# Reading the interface between a minibinder and a KTSC domain

A lysine stood out among the largely hydrophobic strand residues of the binding site, offering a positive charge beside a leucine, a phenylalanine and two valines. It belonged to the target, a KTSC domain-containing protein from Campylobacterales. Nothing was measured experimentally; all structures and binding effects are computational predictions.

Target sequence: MKRSIGMKSSHALTNQSVDDEITKISAGNFALGYESKSGLFVVQNFGRSDTDLNQEVKNWIGKYKRFKFFYASSPKSAFVKECKNYHAFDKKKLDNKTHPKKPEDADYDCPYCN

Starting 74-residue minibinder: MNLEKRAKTKEAAEEAIEILKELLDAWDMIDKGPEERKIYYERLRETKVVIKYHPGIKELRYLYRRLYRKVYFQ

The predicted pose of the binder on its target:
């Protein structure tokens, strides 16, 4: 069985839910999608914030139904996790049409491209 | 209606087929965390009960085997 995306339960993508769940100003990762009839979280899009995960997730309100999130210890950690998840899913089915962009002035690259 | 009684109905067999199709279709795009794995395990267990009462429905057994293999051997 393919691995978890390393994020907890999904939440409704609303201002109230995002504020209730993402309570820290922090870098982090998110997944956007919907809940199937059987209660599965179906992933449509991956992303991150290098600075304020709460605000970044809110930018997607109205475009997706549900989200999952995970705090990151740094922009580098968030980039690496975003890359790992992007490479683990069928790119033809993801709404992400391009590879994650590294943080501004980063001297590191995606560890999963080759 | 208890689970065994419902499992004998034609409606339960039709529903099981649709649930198995949904779970197979979603397989590549779902998060496979603990909660999602519990859903797959529960649905397989429930479907096995339904199969017991509908041995003539080949599609039901076929979909069950396909999903079982993904969940336990992938």
């Amino acid at each position: 069985m393919k691995r978890s995306i390393g994020m907890k339960s999904s939440h409704a993508l609303t201002n109230q839910s995002v504020d209730d769940e993402i309570t820290k100003i922090s870098a982090g990762n998110f997944a956007l999608g919907y809940e199937s009839k059987s209660g599965l979280f179906v992933v449509q899009n991956f992303g991150r914030s290098d600075t304020d995960l709460n605000q970044e997730v809110k930018n997607w309100i109205g475009k997706y139904k549900r989200f999952k999130f995970f705090y990151a210890s740094s922009p580098k950690s968030a980039f690496v996790k975003e890359c790992k998840n992007y490479h683990a899913f069928d790119k033809k089915k993801l709404d992400n049409k391009t590879h994650p962009k590294k943080p501004e002035d980063a001297d590191y690259d995606c560890p999963y491209c080759n | 209606m208890n689970l065994e009684k419902r499992a004998k109905t034609k409606e339960a067999a039709e529903e099981a087929i649709e649930i198995l199709k949904e779970l197979l279709d979603a397989w590549d795009m779902i998060d496979k965390g603990p909660e999602e794995r519990k859903i797959y395990y529960e649905r397989l267990r429930e479907t096995k009960v339904v199969i017991k009462y509908h041995p003539g429905i080949k599609e039901l057994r076929y979909l069950y085997r396909r999903l079982y293999r993904k969940v336990y051997f992938q």

In the starting model, binder Asp31 and Glu36 formed salt bridges with that lysine, Lys68, while binder Leu23, Ile30, Ile39 and Tyr40 gathered around target Leu40. Each mutant of the binder was compared with the parent sequence, meaning the best design up to that point.

## The loop beside target Phe41

Modeling suggested that, upon Asp31→Pro, the binder retained about the same affinity. The aspartate had bridged to target Lys68, rested against target Ile5 and hydrogen-bonded to its backbone, and shared a backbone hydrogen bond with target Phe41. Proline, which lacks both a charge and a backbone NH, only grazed target Phe41, Val43 and Phe89. The contacts did not explain why these losses were tolerated. The parent sequence was kept.

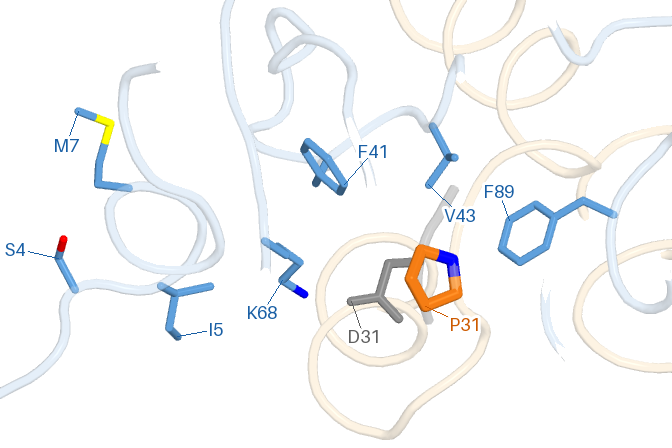
Asp31→Pro near target Ile5, Phe41 and Lys68, with the old side chain in gray, the new one in orange and target residues in blue. Throughout, dashed lines are the polar contacts of just the one model drawn; only those that persist from model to model count as bonds in the text.

Taken alone, the Asp31→Met mutant was predicted to bind far less tightly than the parent sequence. It could not be placed reliably on the target. Methionine cannot form the salt bridge, but neither can proline, so lost charge was an incomplete explanation.

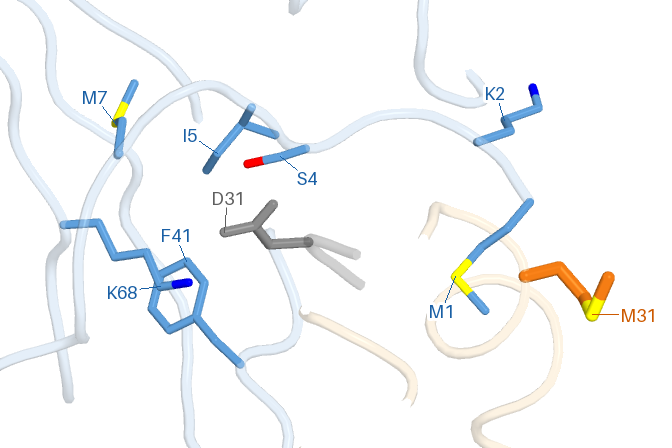
Asp31→Met overlaid on the parent pose, near target Ile5, Phe41 and Lys68.

## Helix 3 along target Ser9 and Leu40

Glu35→Asn left the binder's predicted hold on the target far looser. Glutamate had hydrogen-bonded to target Ser9, and the mutant had no dependable binding geometry. The shorter, neutral asparagine may have been unable to reach that partner.

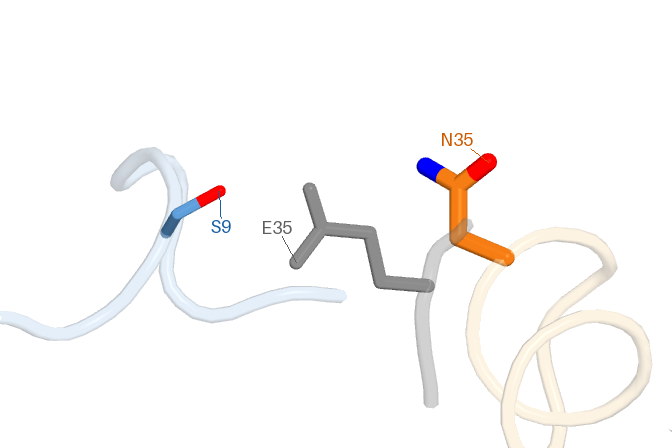
Glu35→Asn overlaid on the parent pose, beside target Ser9.

Together, Glu36→Asn and Arg43→Pro made the binder a far worse predicted partner, with no clear docking arrangement. Binder Glu36 had touched target Leu40 and paired with target Lys68, whereas binder Arg43 only brushed target Ser38. Losing the salt bridge or putting proline in a helix could each have been responsible.

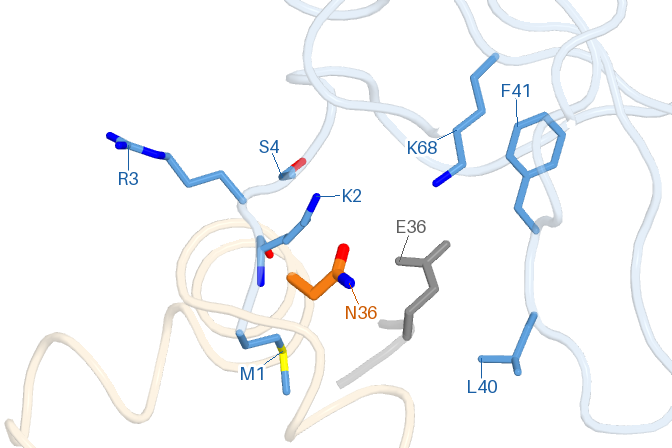
Glu36→Asn overlaid on the parent pose, near target Leu40 and Lys68.

Modeling suggested that, upon Ile39→Ser, the binder lost much of its affinity, and its position became uncertain. Isoleucine had covered target Gly39 and Leu40, a surface that small, polar serine probably could not shield. None of these helix mutations was kept.

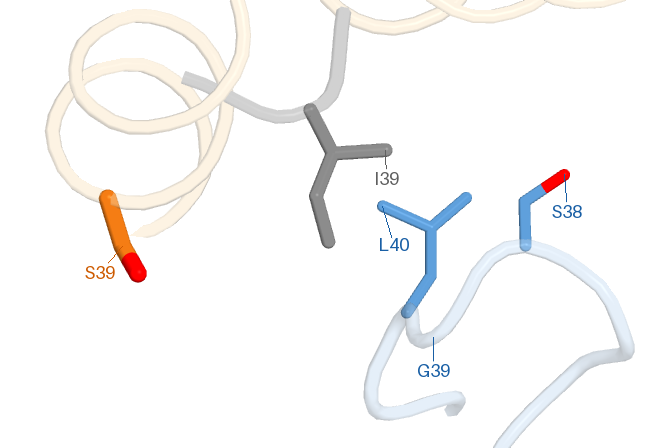
Ile39→Ser overlaid on the parent pose, beside target Ser38, Gly39 and Leu40.

## The loop and the target's phenylalanines

On its own, the Asp31→Leu mutant was expected to bind more tightly than the parent sequence. The binder shifted, trading the aspartate's polar bonds for leucine contacts with target Phe41, Phe46, Lys68, Phe70 and Phe89. Burial among aromatic rings plausibly helped, although methionine's result suggested that shape mattered as well as hydrophobicity. Leu31 was carried forward.

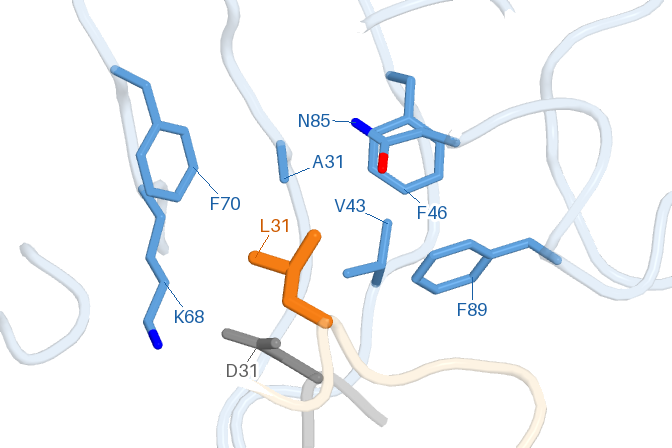
Asp31→Leu among target Phe46, Lys68, Phe70 and Phe89.

Ile30→Lys left the computed grip far looser than that of the new parent sequence, and no trustworthy complex emerged. Isoleucine had made only glancing contact with target Phe41, Val42 and Phe89, so the cost may have come from bringing a charge into nonpolar surroundings. Ile30 stayed.

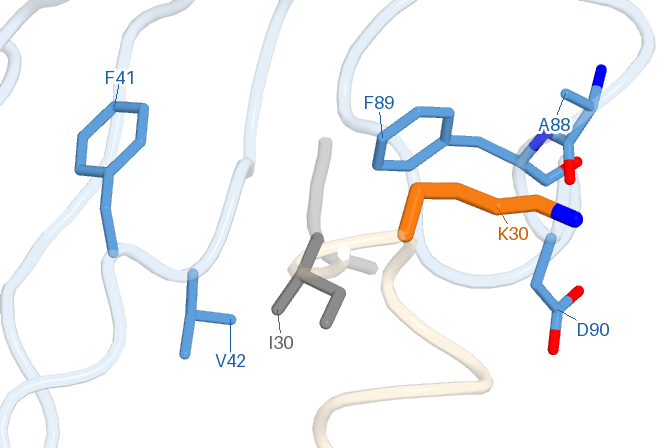
Ile30→Lys overlaid on the parent pose, near target Phe41, Val42 and Phe89.

## Helix 2 across the target's strands

Ala26→Asn made the binder bind better in the predictions. Alanine had scarcely reached target Leu40 and Val42, while asparagine settled against Val42. Its modest extra length probably filled a gap, and Asn26 joined the parent sequence.

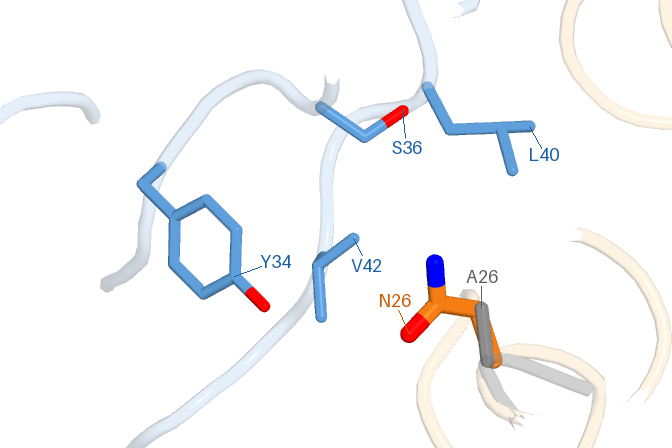
Ala26→Asn near target Tyr34, Leu40 and Val42.

Modeling suggested that, upon Asn26→Tyr and Glu36→Asp, the binder lost a great deal of affinity and had no well-defined placement. Tyrosine may have crowded the space beside target Val42, or the shortened acid may have fallen short of target Lys68. The two effects could not be separated.

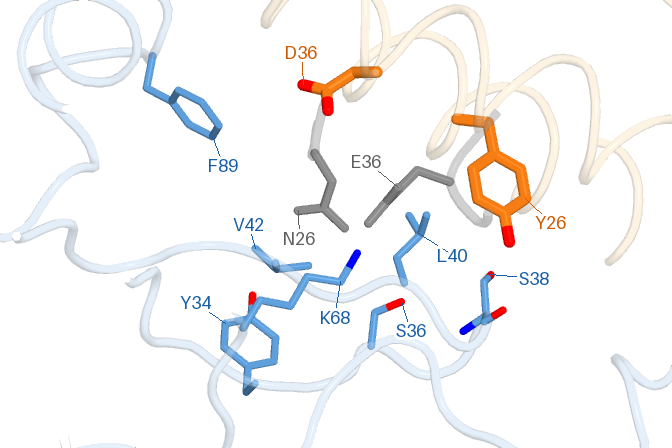
Asn26→Tyr and Glu36→Asp overlaid on the parent pose, near target Leu40, Val42 and Lys68.

Taken as a pair, Asn26→Phe and Met29→Tyr gave a mutant predicted to bind far less tightly, without a convincing bound structure. Binder Met29 had lain against target Phe89, Asp90, Lys93 and Leu94, its backbone hydrogen-bonded to that of target Val43. A rigid ring might have fitted poorly there, beside target Val42, or in both places.

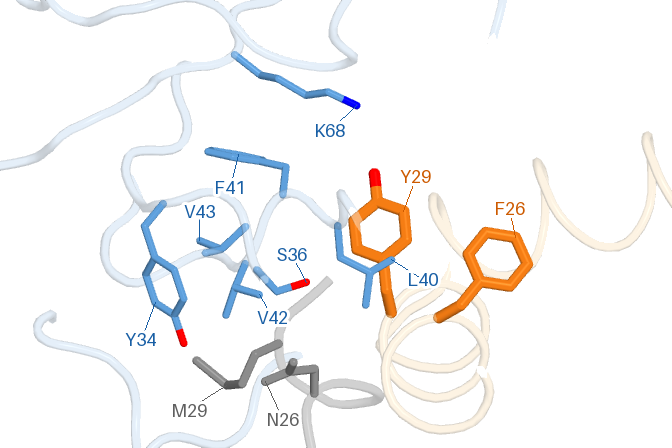
Asn26→Phe and Met29→Tyr overlaid on the parent pose, near target Tyr34, Val42 and Val43.

Glu22→Asn with Met29→Tyr left the modeled hold far looser and the docking unresolved. Binder Glu22 had touched target Ser36 and hydrogen-bonded to the side chain and backbone of target Ser38, which asparagine might not reach. Tyr29 had now appeared in two poor mutants, but never alone. All three double mutants were set aside.

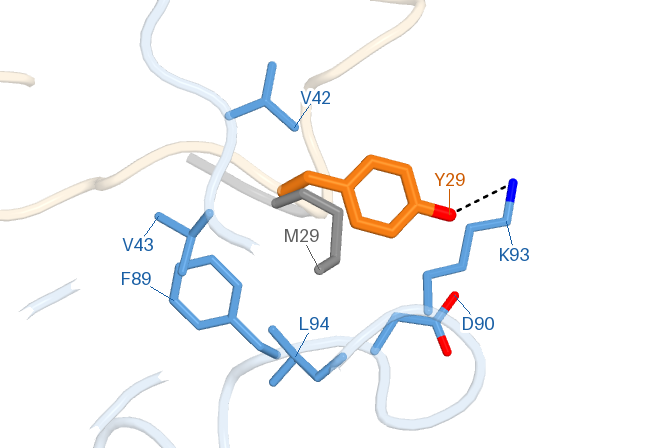
Met29→Tyr near target Val43, Phe89, Lys93 and Leu94.

## The loop and helix 3 near the target's N-terminus

In combination, Leu31→Asp and Arg43→Ile improved predicted binding. The binder shifted again, and residue 31 exchanged most of its aromatic neighbors for its earlier bonds to target Ile5, Phe41 and Lys68. Ile43, like the arginine, only skimmed target Ser38.

Elsewhere, binder Asn26 gained a hydrogen bond to target Tyr34, and binder Lys32 met target Lys2 and paired backbones with target Arg3. Binder Met29 lost contact with target Asp90, and binder Glu35 lost a salt bridge to target Lys68. Aspartate had returned in a different background, so neither mutation could take sole credit. Both were carried forward.

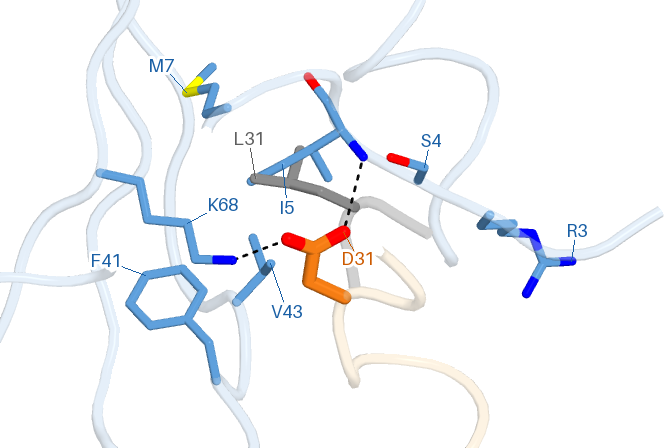
Leu31→Asp near target Arg3, Ile5, Phe41 and Lys68.

Modeling suggested that, upon Asp31→Thr and Tyr41→Gln, affinity fell steeply. Threonine still touched target Ile5 and kept the backbone bond to target Phe41, but it lost the hydrogen bond to Ile5 and offered target Lys68 a hydrogen bond in place of a salt bridge. Binder Tyr41 had grazed target Lys2, whereas glutamine found no lasting partner. Weaker loop anchoring was a plausible cause, though not an isolated one, and the pair was dropped.

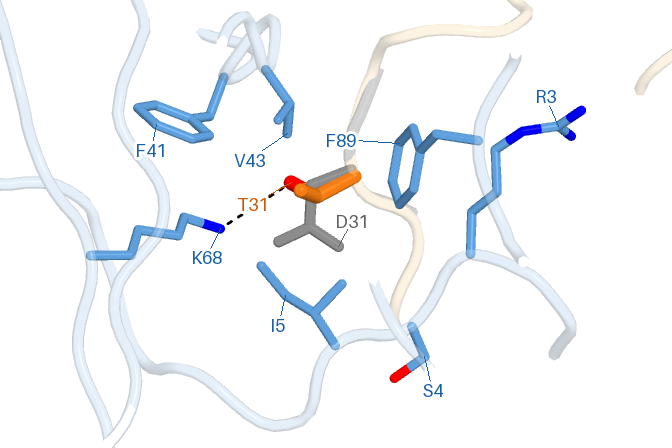
Asp31→Thr near target Ile5, Phe41 and Lys68.

Taken alone, the Lys38→Arg mutant was expected to bind about as tightly as the parent sequence. Neither side chain engaged the target consistently, and the charge was conserved. A new contact between binder Lys32 and target Arg3 brought no evident benefit, so Lys38 remained.

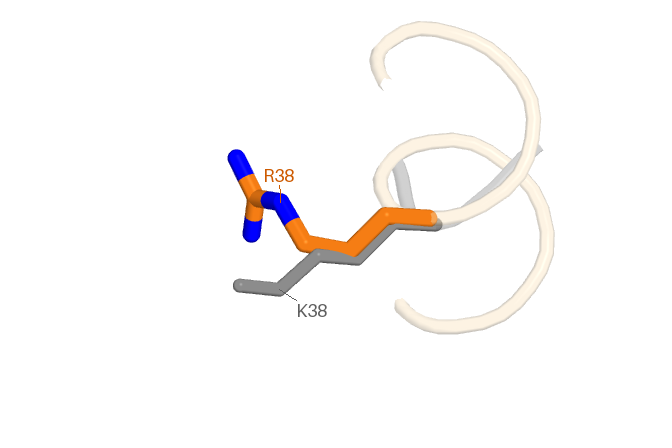
Lys38→Arg, with no target residue close enough to be drawn.

## The contact face of helix 2

Met29→Asn left the binder's predicted hold looser and was not kept. The backbone bond to target Val43 survived, as did contacts with target Phe89 and Lys93, but target Leu94 was no longer reached. Methionine's long nonpolar chain seemed to be worth more than a backbone hydrogen bond gained between binder Asp25 and target Lys93.

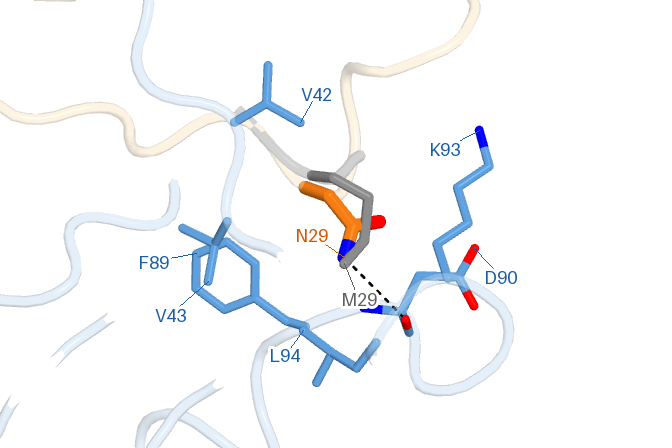
Met29→Asn near target Val43, Phe89, Lys93 and Leu94.

Leu23→Thr made the binder bind better, according to the models, and was retained. Both side chains rested on target Leu40. Binder Lys32 gained contact with target Arg3 and binder Ile43 with target Ser38, while binder Glu22 lost its packing against target Lys37. The smaller residue may have let its neighbors settle closer, although its own contacts did not explain the gain.

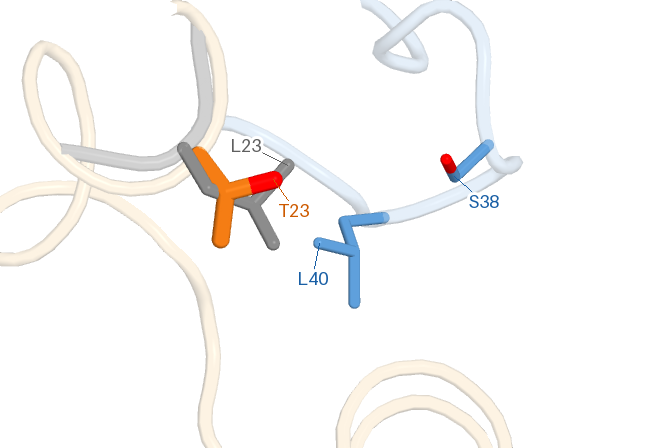
Leu23→Thr beside target Ser38 and Leu40.

## The interface as a whole

The best design differed from the start by Leu23→Thr, Ala26→Asn and Arg43→Ile. It was predicted to bind far better, with a confidently modeled interface.

Final sequence: MNLEKRAKTKEAAEEAIEILKETLDNWDMIDKGPEERKIYYEILRETKVVIKYHPGIKELRYLYRRLYRKVYFQ

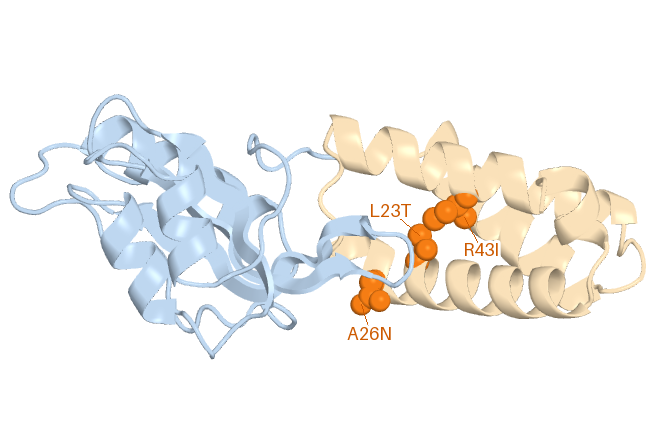
The final complex, with the target in pale blue, the binder in pale orange and side chains that differ from the start as orange spheres.

For this target, the predictions favored a largely nonpolar cover over target Leu40, supplied by binder Ile30, Ile39 and Tyr40, with the smaller Thr23 alongside. They preferred a medium-sized polar residue at binder position 26, where asparagine reached target Tyr34 and Val42, and a long, flexible methionine at position 29 against target Phe89 and Leu94.

Around this core, the favored design kept acids: binder Glu22 by the target's Ser36 to Ser38 segment, Glu35 by target Ser9, and Asp31 and Glu36 by target Lys68. Binder position 31 depended on context, with leucine supporting a shifted pose and proline tolerated, while methionine fared poorly.

The predictions argued against lysine at binder position 30 and short polar replacements at 29, 35 or 39. On the weaker evidence of double mutants, they also discouraged aromatic rings at 26 or 29, proline in helix 3, and shortening the glutamates at 22 or 36.